Q: What is the target, and where does the binder sit on it?

A: The target is an HTH asnC-type domain-containing protein. The binder, a nanobody, is modelled against a site made of a helical stretch, a strand and nearby loops.

Q: These are the starting sequences, each numbered sequentially, with no antibody numbering scheme.

Target: MNLDETDRKILNKLQTDGRITNQDLAKHCNLSPSACFDRTRKLRDNGYISSYVALLGPHLNQRPLLIFIEVLLNRTTGDIFRQFAEATRRQRDILECHMVAGGFDYLIKVRMKDMAAYRKFLAEELVDMPGVRETRTYAVLEEVKSTTALPL

Nanobody: EVQLVESGGGVVQPGGSLRLSCAASGFTGSIPAVYWYRQAAGIERELIASILSRGRLVYVDSVKGRFTISRDNSENTMYLQMNSLRAEDTGLYYCAASDVYLDTLTATLYWGQGTLVTVSS

Co-folded model of the target and the binder:
Amino acid sequence: MNLDETDRKILNKLQTDGRITNQDLAKHCNLSPSACFDRTRKLRDNGYISSYVALLGPHLNQRPLLIFIEVLLNRTTGDIFRQFAEATRRQRDILECHMVAGGFDYLIKVRMKDMAAYRKFLAEELVDMPGVRETRTYAVLEEVKSTTALPL
Amino acid sequence: EVQLVESGGGVVQPGGSLRLSCAASGFTGSIPAVYWYRQAAGIERELIASILSRGRLVYVDSVKGRFTISRDNSENTMYLQMNSLRAEDTGLYYCAASDVYLDTLTATLYWGQGTLVTVSS
Repeated sequence: MNLDETDRKILNKLQTDGRITNQDLAKHCNLSPSACFDRTRKLRDNGYISSYVALLGPHLNQRPLLIFIEVLLNRTTGDIFRQFAEATRRQRDILECHMVAGGFDYLIKVRMKDMAAYRKFLAEELVDMPGVRETRTYAVLEEVKSTTALPL
Repeated sequence: EVQLVESGGGVVQPGGSLRLSCAASGFTGSIPAVYWYRQAAGIERELIASILSRGRLVYVDSVKGRFTISRDNSENTMYLQMNSLRAEDTGLYYCAASDVYLDTLTATLYWGQGTLVTVSS
């Protein structure tokens, strides 16, 4: 189960070009096509590659406003954390929800068309989620860096 | 300065009815969501009824068909009509309401002090 340098080359390349052909990947990694195929298949089968997805271009971005929200919960039921987490999974506008250690309970990421849409989301959707005691909003002025790539 | 004050609790026999009231003051505008919670002895508070921000009513299974949450059109008072009361409905009943501050983009939940409901034979 240990990754060698060749496995790291494969994974690093796939993180930037998931539709690379096996022949080109093999050339990049200095492997025969059959060895590259076998290694890649093993990496997938062992769970080192979780999925392949398309990242949409900016011309389709109808939600350019990025917002992070700190959420503090009331502990009024013994299962409020599970209830809140389930509600976030059902909420289509929430892109990420992280339980954090610190001065609040969850960090939430949303994308909105504009500030008017966000104010409506805050007043109509976020407030309805179970256990919300207090929220704090951080509207992103500039997305300096965002990547899913893990350097290996 | 934000206050929620419950009233209408009391002692009632099984099968009886009570109407709880919650008067709200100090909110900055319309109250987007309102809730009733109850707390039986030795148990954590339980959400039992809600009016969500778009008016959708939500009830837990144990009170469906027996309890009705409502609010005044002026938005300064909310109610819980409790019918067909049972011994397990005994507890301290709290109203809660959210306020949303659109200038600071925050949401905050406020609580009342509670009103006691006792269902005894």

How do they meet?

A: The nanobody's CDR3 pairs with the target strand at Arg133 and Thr135 and rests against the helical stretch. CDR2 faces the target's acidic Glu124, Glu125 and Asp128. All structures and binding effects here are computed, and only experiments could confirm them.

Q: With that design as the baseline, what does Val100Leu+Leu102Tyr+Thr108Asp in CDR3 do?

A: This mutant ranks far worse. In the baseline, binder Val100 nestles against target Leu122, Ala123 and Val127, and binder Leu102 lies on target Arg119. The mutant cannot be placed reliably. Larger side chains may crowd the helix, but no single substitution can be blamed.

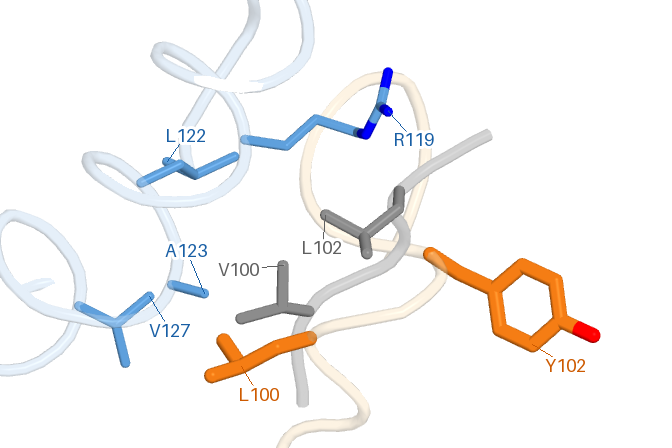
Val100Leu and Leu102Tyr beside target Arg119, Leu122, Ala123 and Val127, with old side chains gray, new ones orange and target residues blue. Throughout, dashed lines are the polar contacts of just the one model drawn; a bond that most other predictions lack is treated as absent in the text.

Q: And Leu52Phe+Val100Ile+Leu102Arg, across CDR2 and CDR3?

A: It is much less likely to bind, by the model. Binder Leu52 normally rests on target Asp128, but no dependable arrangement emerges for the mutant. Repulsion between binder Arg102 and target Arg119 is one possible contributor.

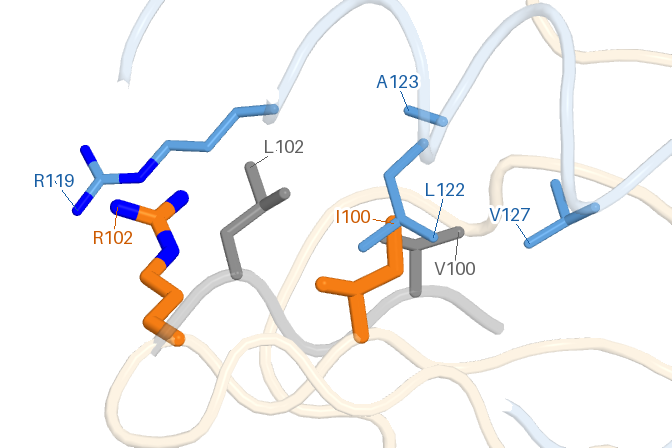
Val100Ile and Leu102Arg near target Arg119, Leu122, Ala123 and Val127.

Q: What about Pro32Gly in CDR1?

A: The modelled interface improves greatly, making this the baseline. The proline only grazes target Ala123 and Val127, and glycine makes no lasting contact. However, binder Ser53 gains a hydrogen bond to the backbone of target Ala123 while losing its packing against Glu124. Removing the rigid ring may let the neighbouring loops settle differently.

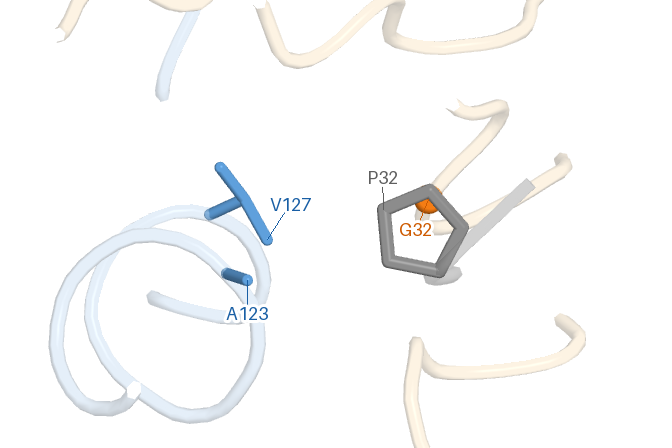
Pro32Gly beside target Ala123 and Val127.

Q: How does Tyr35Trp, also in CDR1, fare?

A: It ranks about the same, so tyrosine stays. A hydrogen bond to the backbone of target Val127 gives way to packing against Asp128, perhaps a roughly even trade.

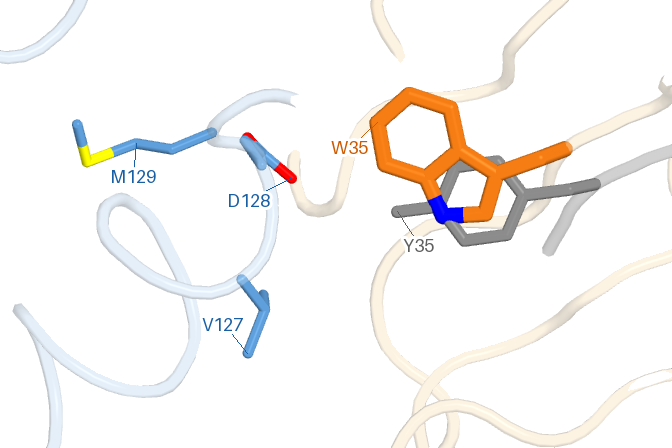
Tyr35Trp with target Val127, Asp128 and Met129.

Q: What happens with Leu102Gln+Leu105Val+Ala107Trp in CDR3?

A: Predicted binding is far weaker. In the baseline, binder Leu105 touches target Met115, Tyr118, Arg119 and Thr137, while binder Ala107 pairs backbones with target Thr135. The mutant has no trustworthy placement. Valine may be too short or tryptophan too bulky, but the effects cannot be separated.

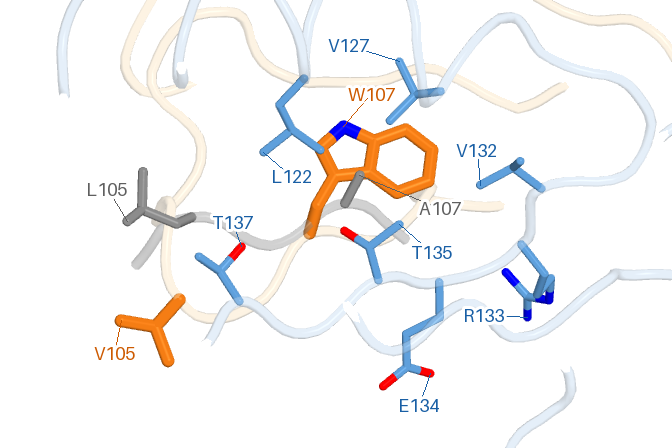
Ala107Trp and Leu105Val among target Leu122, Val127, Val132, Thr135 and Thr137.

Q: And Leu109Ile alone, further along CDR3?

A: The mutant ranks far worse. Leucine packs against target Arg133 and shares a backbone hydrogen bond with it, whereas the isoleucine complex is uncertain. The two residues are equal in size, so shape probably matters: isoleucine branches closer to the backbone.

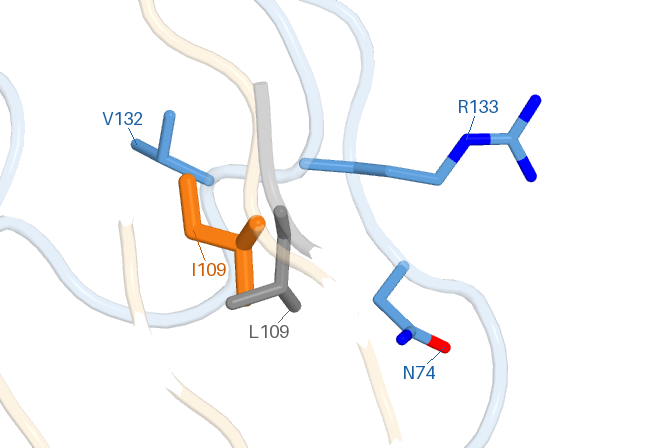
Leu109Ile near target Asn74, Val132 and Arg133.

Q: What does Arg54Tyr+Val100Thr+Leu109Ile do?

A: By the model, binding becomes much less likely. Binder Arg54 in CDR2 forms a salt bridge with target Glu125, which tyrosine cannot do, and threonine brings a hydroxyl to a nonpolar patch. No convincing complex forms, though Leu109Ile alone already has that effect.

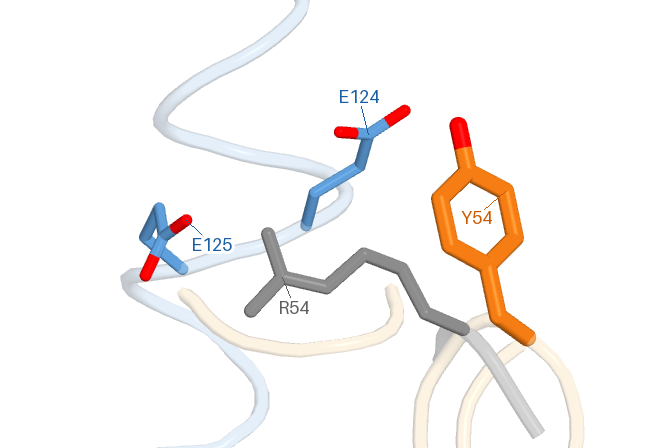
Arg54Tyr, laid onto the earlier design's pose, beside target Glu124 and Glu125.

Q: How about Leu52Lys in CDR2?

A: The modelled interface deteriorates. Lysine keeps leucine's packing against target Asp128 and adds a hydrogen bond to its backbone, while binder Glu44 loses touch with target Thr76. These contacts do not clearly explain the decline, but the nearby opposite charge yields no salt bridge.

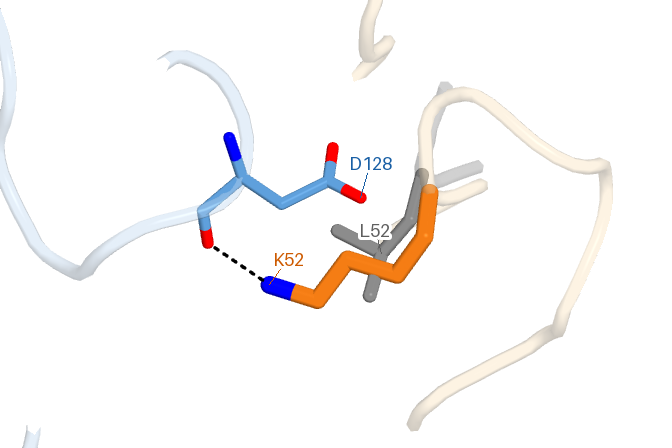
Leu52Lys beside target Asp128.

Q: And Tyr35Asn+Leu52Tyr+Leu102Pro, one substitution in each CDR?

A: That combination ranks far worse, and its position on the target is unresolved. In the baseline, binder Leu102 both packs against target Arg119 and hydrogen-bonds to it through its own backbone. Proline could distort that stretch of loop, although the other substitutions may also disturb contacts with target Val127 and Asp128.

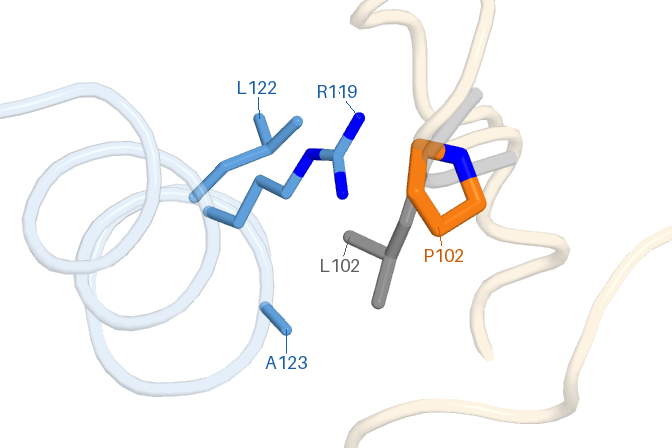
Leu102Pro near target Arg119, Leu122 and Ala123.

Q: What comes of Leu109His?

A: It is predicted to bind far more weakly. Histidine retains both interactions with target Arg133 and even adds a hydrogen bond to the backbone of Val132. Elsewhere, binder Glu44 and Leu105 lose packing with target Thr76 and Arg119, respectively. Leucine's nonpolar shape seems worth more than the extra bond.

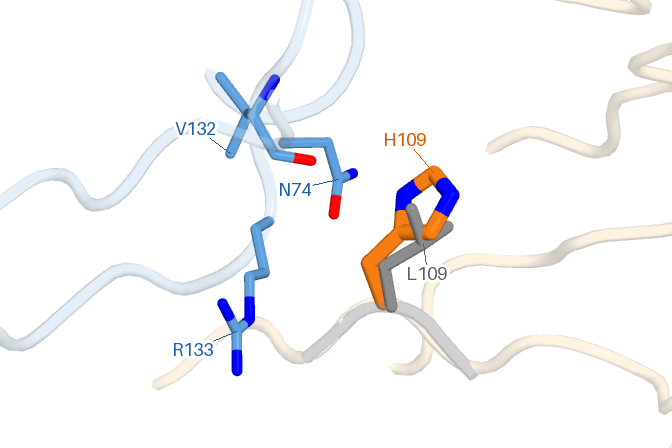
Leu109His near target Asn74, Val132 and Arg133.

Q: What is the effect of Arg54His?

A: The modelled interface deteriorates sharply. Histidine still lies against target Glu124, but the salt bridge to Glu125 disappears, as does binder Glu44's contact with target Thr76. Being shorter and mostly uncharged, histidine is probably a poor partner for this acidic patch.

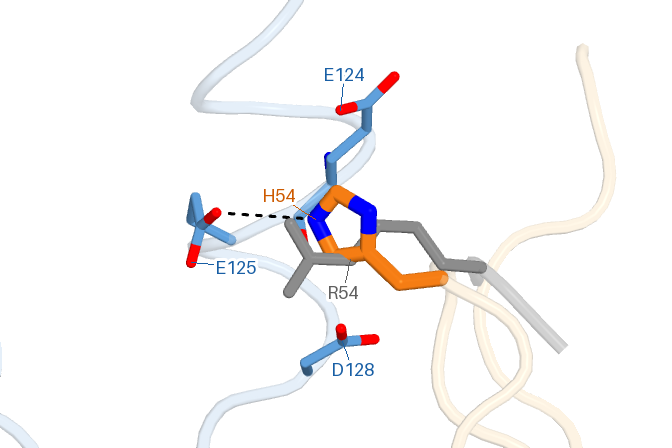
Arg54His with target Glu124, Glu125 and Asp128.

Q: How does Tyr35Phe+Thr106Val+Leu109Ile compare?

A: It ranks far below the baseline. Without its hydroxyl, binder residue 35 loses the hydrogen bond to target Val127, and binder Ser53 loses its bond to target Ala123. Binder residue 106 remains peripheral, while Ile109 keeps the backbone pairing but packs against target Val132 instead of Arg133. New framework contacts with target Thr77 and Gly78 apparently do not compensate. Since Leu109Ile is damaging alone, the cost of the other two is unclear.

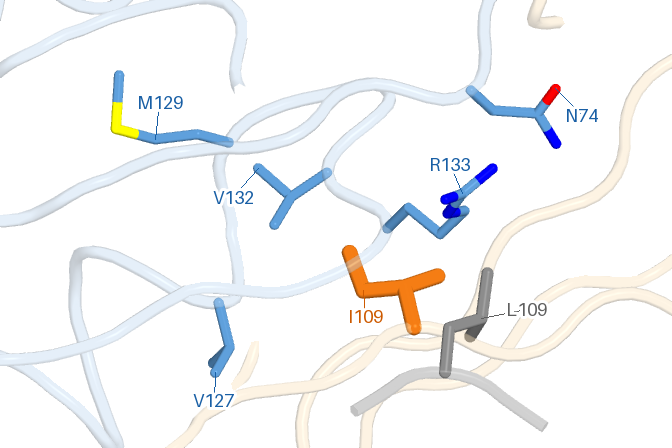
Leu109Ile among target Asn74, Val127, Met129, Val132 and Arg133.

Q: What about Tyr101Asn in CDR3?

A: This mutant ranks better and becomes the baseline. Neither side chain touches the target consistently, and binder Glu44, Val100 and Leu105 each lose some packing, so the contacts do not explain the gain.

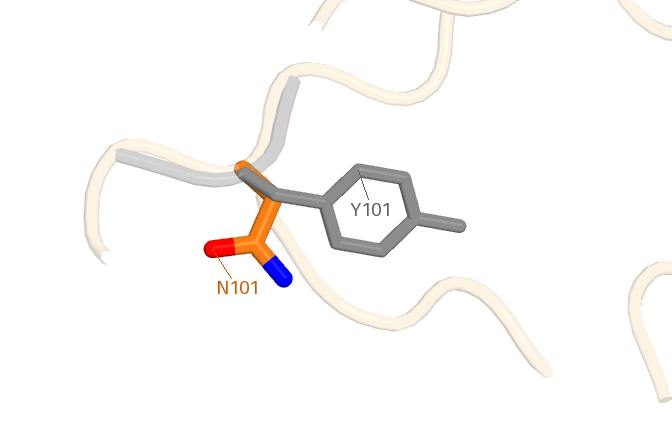
Tyr101Asn, with no target residue close enough to be drawn.

Q: What does Leu52Gly+Ala107Ile+Thr108Arg do?

A: It is predicted to bind more tightly, and all three substitutions join the baseline. Where binder Ala107 packs only against target Val127, isoleucine reaches Leu122, Leu126, Val127, Val132 and Thr135, keeping the hydrogen bonds to Thr135. Binder Gly52 largely withdraws from target Asp128, and binder Arg108, like threonine, only brushes target Arg133 and Glu134. Filling the nonpolar pocket between helix and strand is a plausible reason for the gain, though this mutant does not isolate it.

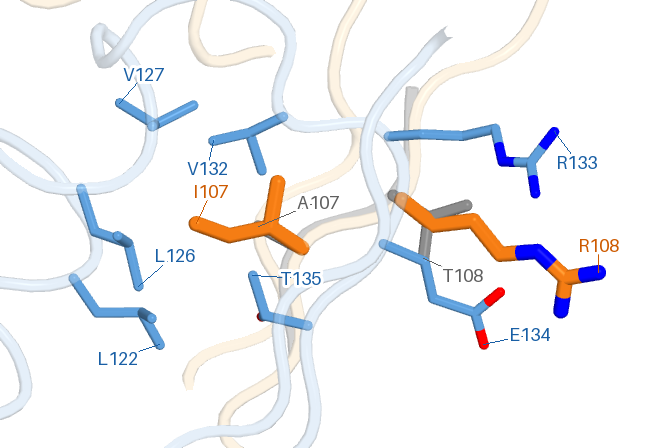
Ala107Ile and Thr108Arg with target Leu122, Leu126, Val127 and Val132 through Thr135.

Q: And Ile107Asn?

A: The model makes binding far less likely. Isoleucine's extensive packing gives way to a complex with no reliable geometry. Asparagine is similar in size but polar, which suggests that this pocket needs a hydrophobic occupant.

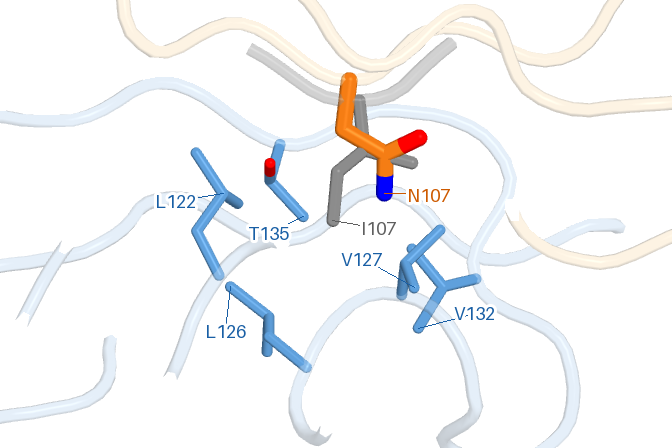
Ile107Asn among target Leu122, Leu126, Val127, Val132 and Thr135.

Q: How does the neighbouring Thr106Asp fare?

A: Predicted binding is essentially unchanged, and the baseline keeps threonine. Both side chains merely skim target Leu122 and Thr135, which may be why a charge is tolerated here.

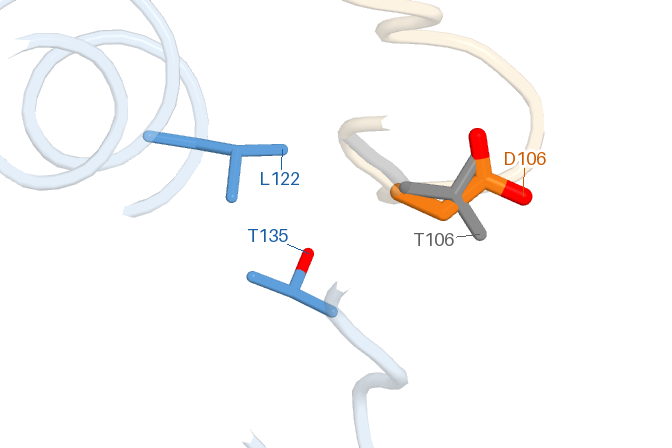
Thr106Asp beside target Leu122 and Thr135.

Q: What happens with Gly32Ala+Gly52Leu+Arg108Thr?

A: It ranks about level with the baseline, which stays. Binder Ala32, Leu52 and Val100 gain packing against target Val127, Asp128 and Leu122, respectively, without a net benefit. Positions 52 and 108 revert at no apparent cost, pointing to Ile107 as the source of the earlier gain, although Gly32Ala clouds the comparison.

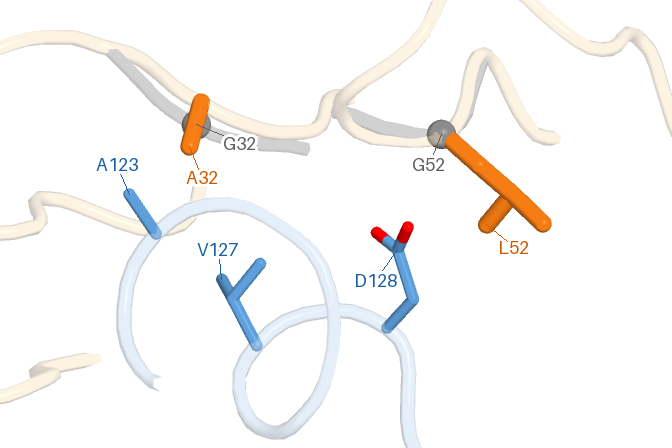
Gly32Ala and Gly52Leu near target Ala123, Val127 and Asp128.

Q: Which design is best overall?

A: The one carrying Pro32Gly+Leu52Gly+Tyr101Asn+Ala107Ile+Thr108Arg. It ranks far better than the start, and its interface is predicted with confidence.

Its sequence is: EVQLVESGGGVVQPGGSLRLSCAASGFTGSIGAVYWYRQAAGIERELIASIGSRGRLVYVDSVKGRFTISRDNSENTMYLQMNSLRAEDTGLYYCAASDVNLDTLTIRLYWGQGTLVTVSS

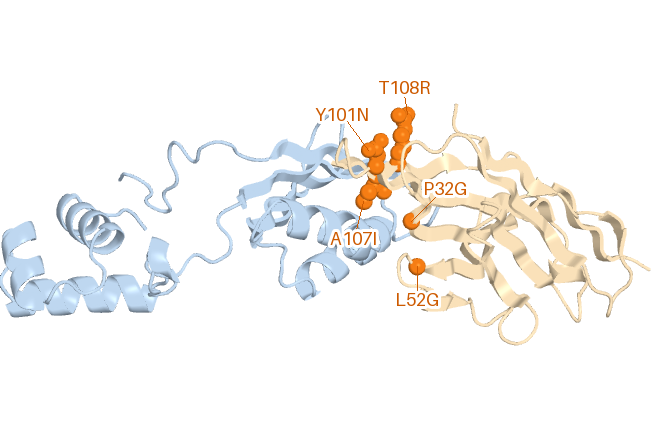
The whole final complex, with the target pale blue, the binder pale orange and side chains that differ from the start as orange spheres.

Q: So what does this target want from a binder?

A: The predictions favor a CDR3 that pairs its backbone with target Arg133 and Thr135 and presents aliphatic side chains: isoleucine at 107 for the pocket, leucine at 109 against Arg133, and Val100, Leu102 and Leu105 along the helical stretch. Those last three are varied only in combinations, so their individual needs are less certain. In CDR2, the favored design has Ser53 hydrogen-bonding to the helical stretch and Arg54 bridging to target Glu125. A small residue suits binder position 32 and asparagine suits 101, while 106 and 108 appear more forgiving.

The predictions argue against proline at 32, lysine at 52, losing the charge at 54, a polar residue at 107, and isoleucine or histidine at 109. Nonpolar fit and a well-placed salt bridge seem to matter more here than an extra side-chain hydrogen bond.